Mutating a minibinder against a Spirosoma response regulator receiver protein

The starting design was an 87-residue helical minibinder set against a response regulator receiver protein from Spirosoma. The structures and effects described here all come from a prediction model and may not reflect real binding.

Target sequence: MIDLTPQNRIDVPIGRERVSFLRVNDTKLGWQTRPIKDLVLIKGVRGYSWLQWSDGSKQMMAYTIKYYVNKLPESDFIRVHQNCIVNRNLIQKVLITHRGPFVRLINGDEIVISRRRWMVIKRDLLKQS

Starting binder sequence: DSPFEGYSKEELYKMIYQLGSAFIGVLEEEPEKELARRGIRIMRRLLREVRRSYRRGEMSKREFRDAKRLAEKIMRRLRELEELAEQ

Here is the predicted structure of the unmutated complex.
Amino acid sequence: MIDLTPQNRIDVPIGRERVSFLRVNDTKLGWQTRPIKDLVLIKGVRGYSWLQWSDGSKQMMAYTIKYYVNKLPESDFIRVHQNCIVNRNLIQKVLITHRGPFVRLINGDEIVISRRRWMVIKRDLLKQS
Amino acid sequence: DSPFEGYSKEELYKMIYQLGSAFIGVLEEEPEKELARRGIRIMRRLLREVRRSYRRGEMSKREFRDAKRLAEKIMRRLRELEELAEQ
């Protein structure tokens, strides 16, 4: 007699590990480990992501933006629209225009904040000096 | 609307190499079927843009052949990694 109890222990981990470093694949240097403090933004493209770093370098990574949302600390990274996460510590300023709010990043990029995300994050963003 | 529309021939070739390397790099450490399939789909999309660029006269026959060969090499490796994930 075989006892088939549903003790399928596919348990979801109780805590989520948040990273301080990311592994990236550089076409010239191969795999590198880079501190997330230097990560300026992630742009999701269908099926993959662009990562842009404070030194101006960029990598395409096989992971989607959802993967990075799950790994990056929410205290340091803010989703500004469906396909973009920015490092809050590398925002140069918040711009409020007649066409809506934007963030300007230290790399010079200006990224729109979606209306839905603005309603959620504006108090937090406007508190930073 | 193609996510690769408007890229130059050099940018298309670089993207084939960089994205191909990115997918292969992850899959060689941990084979995963759906990731491999996604990589193959991306390579097919890039190859479609390469063919369009060639038809528009924006790249030479040699440049087209080199880009096609690279994309096909990457897709062959991705299919191998897809098979490993099924075992």

The binder's first helix lay across strands and loops of the target. Binder M15, Q18 and L19 gathered around target M60, with L19 also meeting target Y48. Further along, binder F23 rested on target A62, binder V26 lay against target W31 and Y63, and binder E29 formed a salt bridge with target R23. From the second helix, binder R38 hydrogen-bonded to the target backbone at G47 and A62, while binder R45 sat near the like charge of target R46. Each design below was made by mutating the baseline, the best binder up to that point.

The first design, F4S/F23I/E29L/R38K, ranked far lower than the start. The model could not place it with confidence. The mutations removed rings that had touched target Y48 and A62, the charge paired with target R23, and the arginine that bonded to the target backbone. Any of these losses could have mattered.

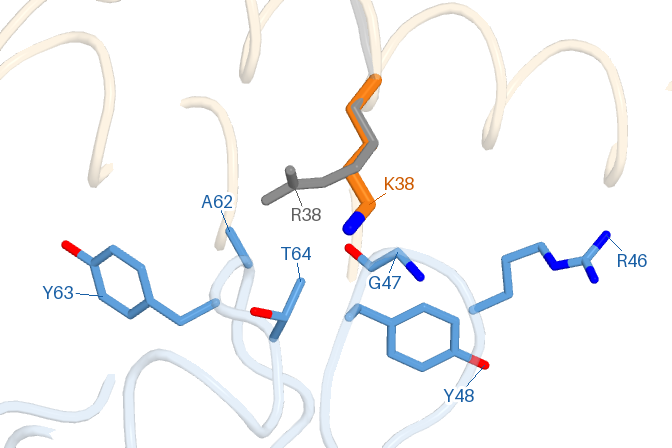
R38K near target G47 and A62, with the variant laid onto the earlier pose, the old side chain gray, the new one orange and target residues blue. Dashes in these pictures mark polar contacts in a single prediction; some don't hold up in repeat predictions, and the text doesn't count them.

F4Y/F23L/E29R/R45K was strongly disfavored by the calculation, and its position on the target was also uncertain. F4Y and R45K were conservative, but E29R put a positive charge where the binder had paired with target R23, inviting repulsion. The ring at binder position 23 was again missing.

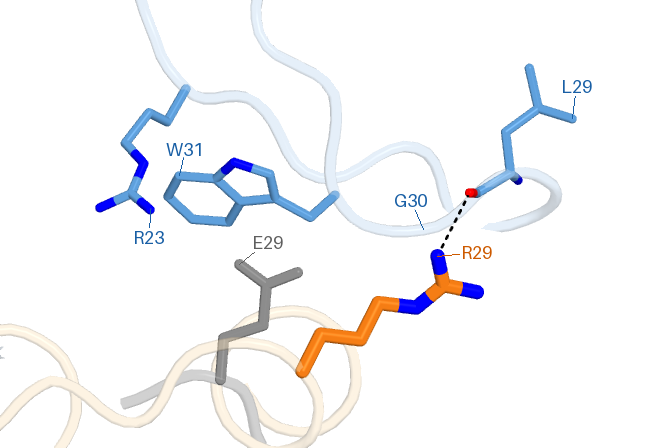
E29R beside target R23 and W31.

With M15F/L19M/S21G/F23I, computed binding went down sharply. No reliable arrangement emerged. The mutations reshaped the side chains over target M60, Y48 and A62 and introduced glycine, which tends to destabilize a helix. Their individual effects could not be separated.

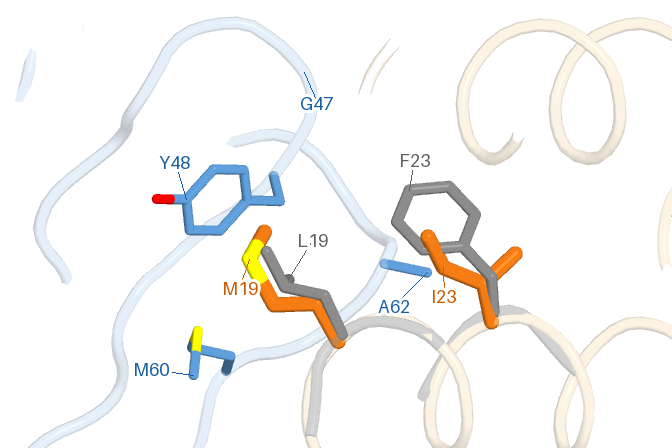
L19M and F23I near target Y48, M60 and A62, with the variant laid onto the earlier pose.

F23L on its own was predicted to weaken binding greatly. Leucine kept the position hydrophobic, yet the model no longer settled on a binding mode. Target A62 has only a methyl side chain, so a broad, flat ring may cover that spot in a way a branched aliphatic group cannot. This would also fit the preceding designs, all of which had replaced binder F23.

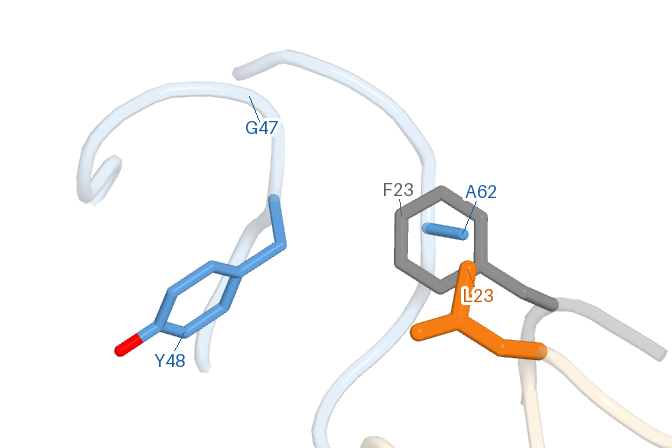
F23L near target G47, Y48 and A62.

P3E ranked higher and became the baseline. The proline, in the loop before the first helix, had only grazed target V45. Glutamate lay against that valine and formed a salt bridge with target R46, plausibly offsetting the positive charge that binder R45 brought to the same area. Elsewhere, binder R45 gained a hydrogen bond to the backbone of target R46, binder E29 gained one to target W31, and binder A22 met target M61.

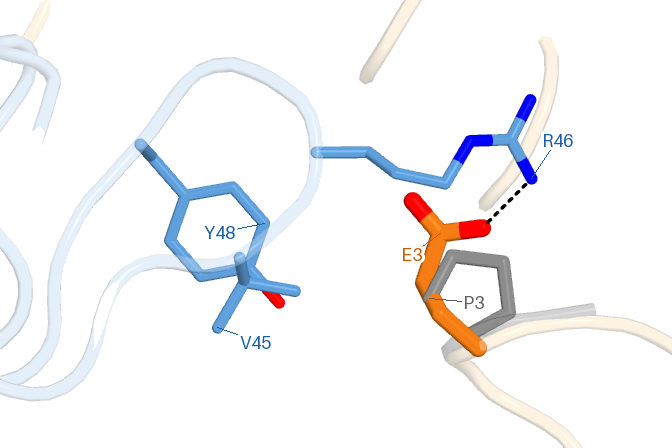
P3E beside target V45 and R46.

The calculation placed E3R/Y17F/V26Q/I42V far below this baseline. Arginine at binder position 3 lost touch with the target, as might be expected of a positive charge near target R46. Binder F17 no longer reached target T27. Binder Q26 hydrogen-bonded to target Y63 but gave up target W31, while binder V42 kept the isoleucine's contacts. A new hydrogen bond was evidently no guarantee of a better design.

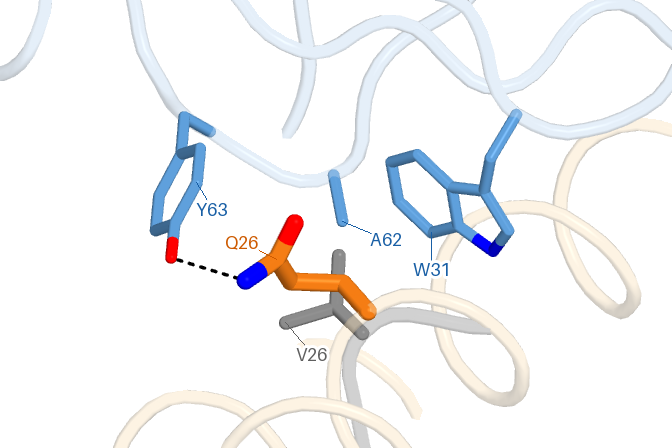
V26Q near target W31 and Y63.

E3P/Y7F/Y13F/V26A was predicted to be deleterious. Restoring proline removed the salt bridge to target R46, and the smaller alanine at binder position 26 touched target Y63 but no longer W31. Binder Y7 had only brushed target W50, and binder Y13 had no lasting contact, so the changes at positions 3 and 26 seemed the likelier causes.

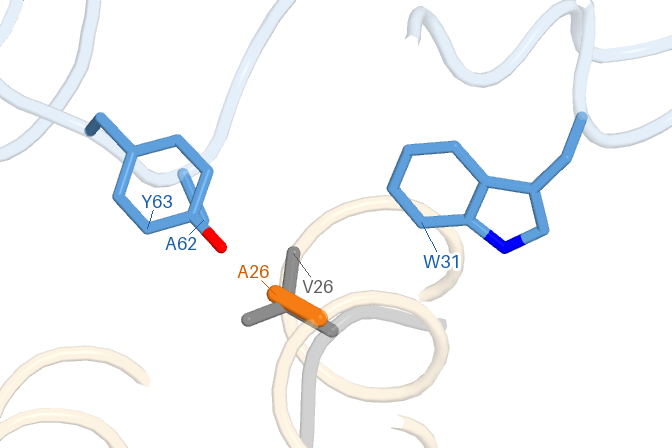
V26A near target W31 and Y63.

S21F left computed binding about the same and was not kept. Binder S21 had made a hydrogen bond involving backbone with target N25, whereas phenylalanine spread across target N25, D26 and T27. The broader contact may simply have balanced the lost bond.

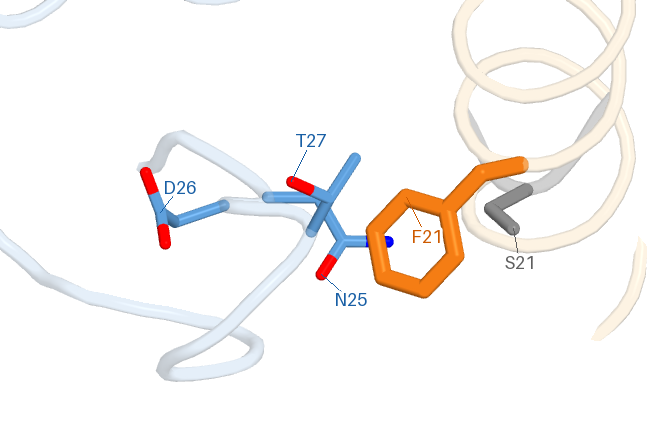
S21F beside target N25, D26 and T27.

For Y17E/L19T/G25L/E29Y, the ranking fell steeply. The complex could not be modelled with confidence. Threonine put a small polar group where binder L19 had met target Y48 and M60, and leucine added bulk where binder G25 had passed close to target N25 and W31. The ring beside target T27 and the charge facing target R23 went too, leaving several possible explanations.

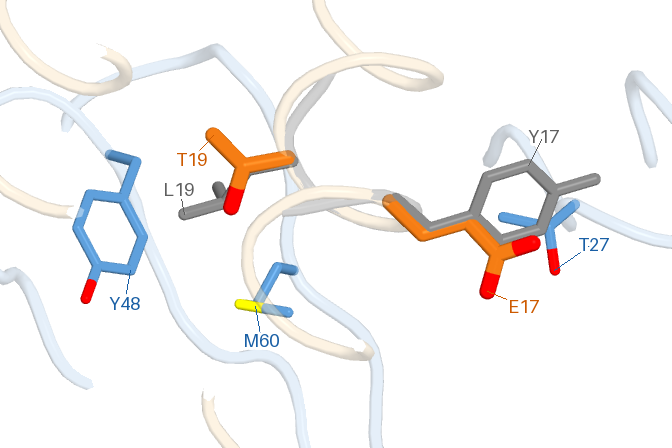
L19T and Y17E near target T27, Y48 and M60, with the variant laid onto the earlier pose.

I42V was predicted to be neutral, and the baseline stayed as it was. Valine, one carbon smaller, still lay against target G47 and Y48 from the second helix. It was therefore probably not the main problem in E3R/Y17F/V26Q/I42V.

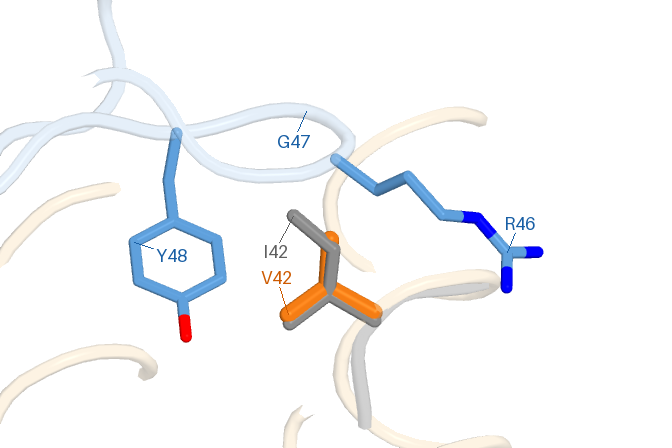
I42V near target G47 and Y48, with the old binder laid onto the new pose.

The calculation favored S21F/M59L/R65K/L78I, and all four mutations were carried into a new baseline. Binder F21 again covered target N25, D26 and T27, while binder A22 gained contact with target M60 and binder L35 with target A62. The other three mutations, in a loop and the third helix, made no lasting contact with the target. Since S21F alone had been neutral, they may have helped by adjusting how the helices sat together, but the contacts did not establish this or single out any one of them.

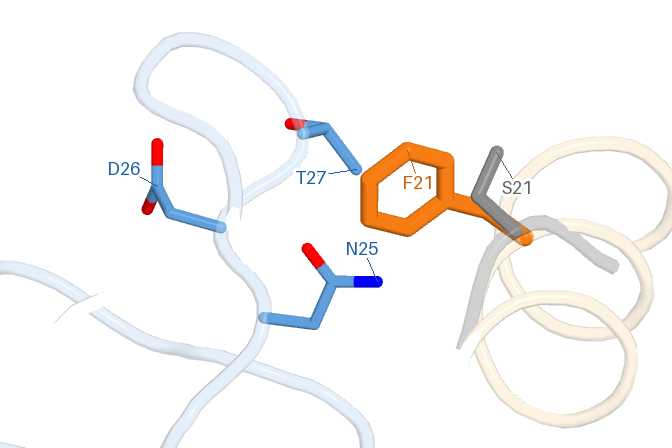
S21F against target N25, D26 and T27.

E3S/F23I/V26L/R38H was predicted to weaken binding severely. The model found no dependable placement for it. Serine lacked the charge to pair with target R46, histidine lacked arginine's reach toward the backbone of target G47, and leucine added bulk beside target W31 and Y63. Replacing binder F23 might have sufficed, given the result with F23L.

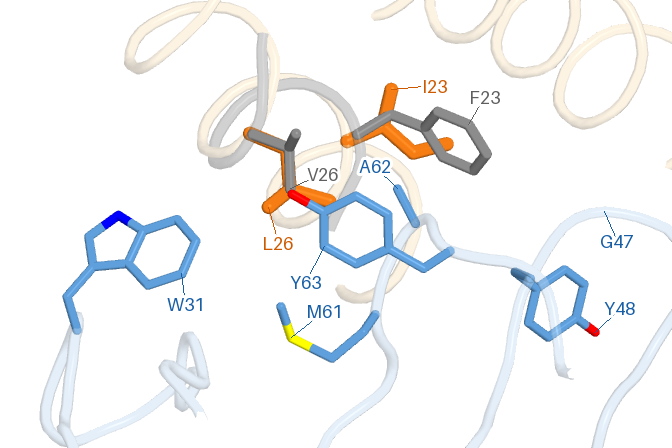
V26L and F23I near target W31, A62 and Y63, with the variant laid onto the earlier pose.

Computed binding went down with F4V/F21Y/L35M/R45K. Binder Y21 only skimmed target N25, losing the broad contact of phenylalanine. Binder K45 remained near the positive charge of target R46 but lacked arginine's hydrogen bond to its backbone, and binder V4 lost a faint contact with target Y48. Binder M35 reached target Y63 as well as A62, apparently too little to compensate.

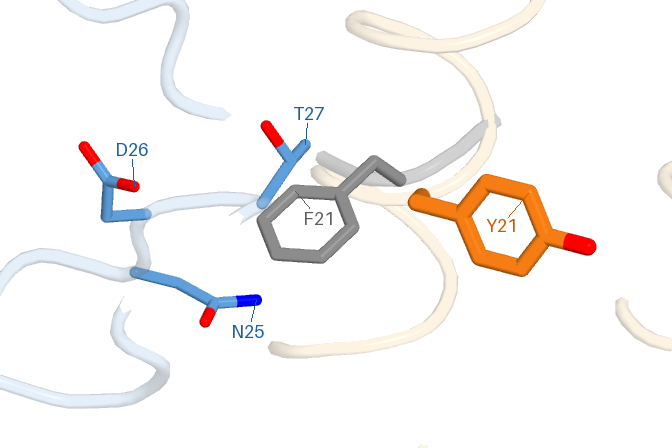
F21Y near target N25, D26 and T27.

Y17H/L19F/F21Y/G25Y ranked much lower, with no trustworthy model of the complex. All four mutations lay in the first helix. Two introduced rings at close quarters, at binder position 19 against target Y48 and M60 and at binder position 25 beside target N25 and W31. Crowding was a reasonable suspicion, though the changes near target T27 could also have contributed.

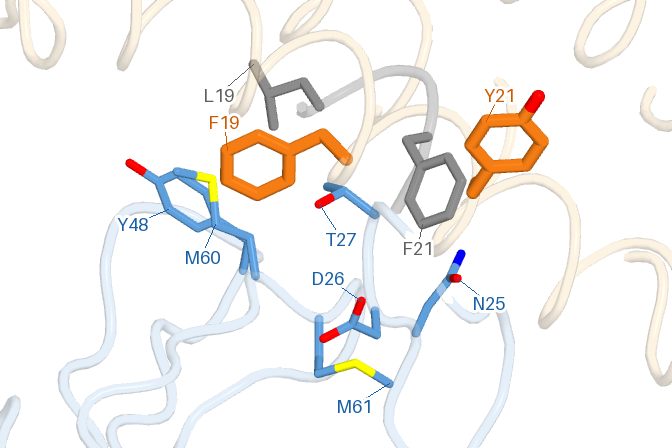
L19F and F21Y near target N25, T27, Y48 and M60.

F21R was disfavored by the calculation. Arginine recovered a backbone-mediated hydrogen bond with target N25 but lost the ring's contact across target N25, D26 and T27, and binder A22 parted from target M60. Having target D26 nearby produced no salt bridge. Serine had made the same kind of bond and matched phenylalanine in the earlier baseline, so the cost may have reflected the long, charged side chain or the changed background.

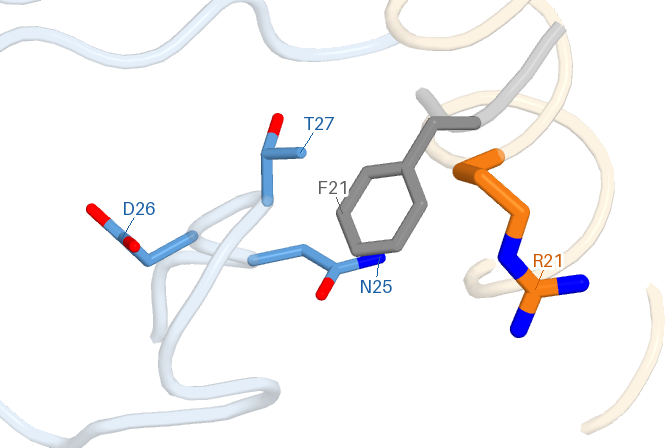
F21R near target N25, D26 and T27.

L19F alone was predicted to be highly deleterious. Phenylalanine still touched target Y48 and M60, but the damage appeared elsewhere: binder M15 lost target M60, binder V26 lost target W31, and binder R45 lost its hydrogen bond to the backbone of target R46. The larger ring probably acted as a wedge, shifting the binder out of a close fit.

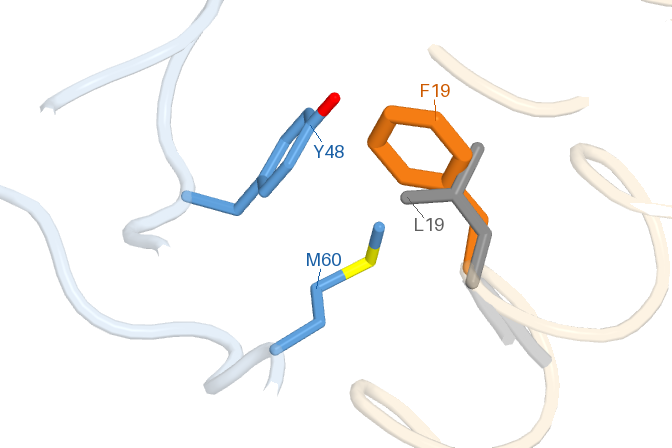
L19F against target Y48 and M60.

E3F/Y17I/L19F/A22I also fell far down the ranking. Binder F3 touched target V45 and R46 but could not form a salt bridge, and binder I17 lost target T27. Binder I22 added target A62 to its contacts with M60 and M61. The losses at binder M15 and V26 seen with L19F recurred, suggesting the same wedge and leaving the effect of A22I unknown.

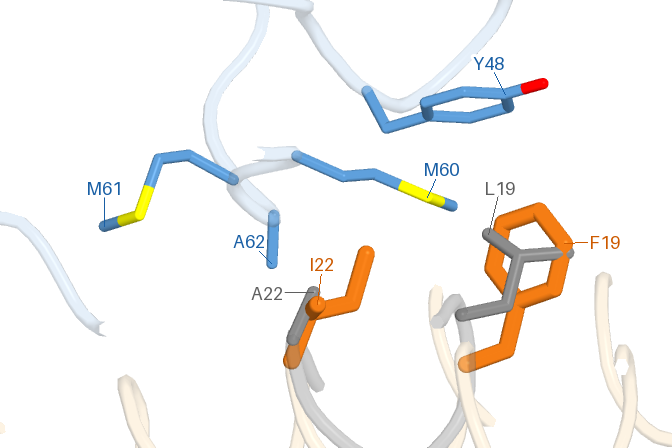
A22I and L19F near target Y48, M60, M61 and A62.

I42V, now in the newer baseline, again made little difference to the ranking and was not adopted. Its contacts with target G47 and Y48 persisted, supporting the view that either branched hydrophobic residue suited this spot.

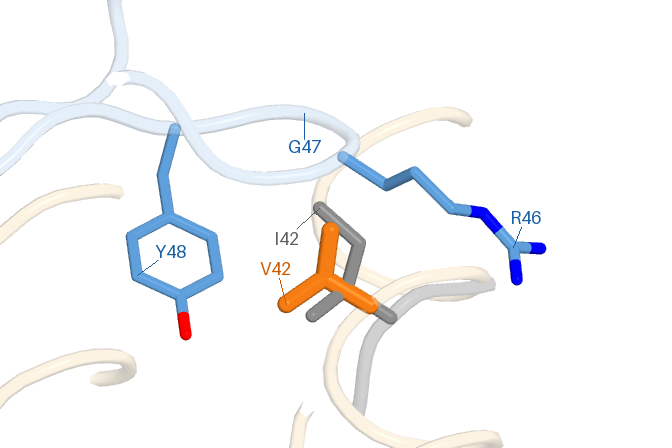
I42V beside target G47 and Y48.

With E29M, computed binding was essentially unchanged, so glutamate stayed. Methionine kept the contact with target W31 but gave up the salt bridge to target R23, and binder Y17 slipped away from target T27. The salt bridge thus seemed dispensable, at least when a flexible nonpolar side chain could lie against the tryptophan.

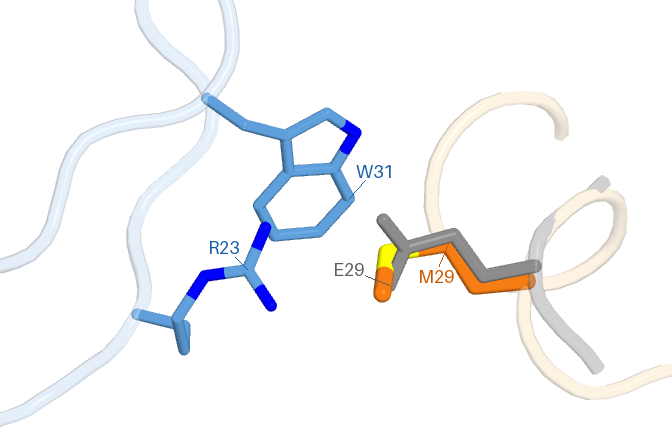
E29M near target R23 and W31.

The best design overall carried P3E/S21F/M59L/R65K/L78I. It ranked far higher than the start, and its interface was predicted with confidence.

Final binder sequence: DSEFEGYSKEELYKMIYQLGFAFIGVLEEEPEKELARRGIRIMRRLLREVRRSYRRGELSKREFKDAKRLAEKIMRRIRELEELAEQ

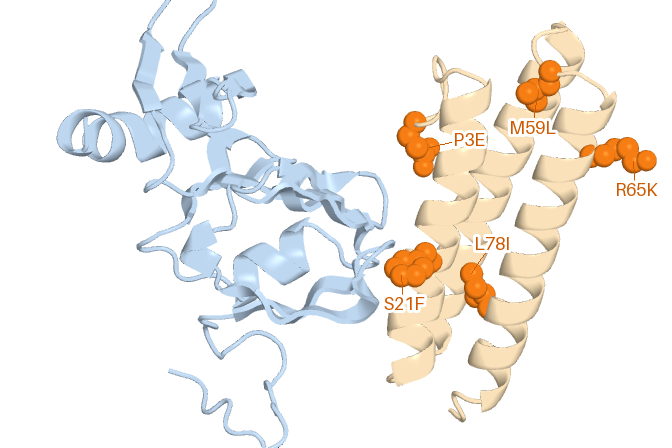
The whole final complex, with the target pale blue, the binder pale orange and side chains that differ from the start as orange spheres.

For this target, the predictions favor a closely fitted hydrophobic face on the binder's first helix. The clearest preferences are phenylalanine at binder position 23, over target A62, and leucine at position 19, against target Y48 and M60. Beside this core, they favor glutamate at binder position 3 to pair with target R46. Valine at binder position 26, against target W31 and Y63, and arginines at binder positions 38 and 45, bonding to the target backbone at G47 and R46, look worth keeping, although they were changed only in combinations.

There is more freedom elsewhere. Binder position 42 accepts isoleucine or valine, position 29 accepts glutamate or methionine, and position 21 accepts serine or phenylalanine, with phenylalanine present in the best combination. The predictions argue against losing the ring at binder position 23, introducing one at 19, or putting arginine at 21. More tentatively, they discourage positive charge at binder positions 3 and 29, which face target arginines, and bulk in place of binder G25.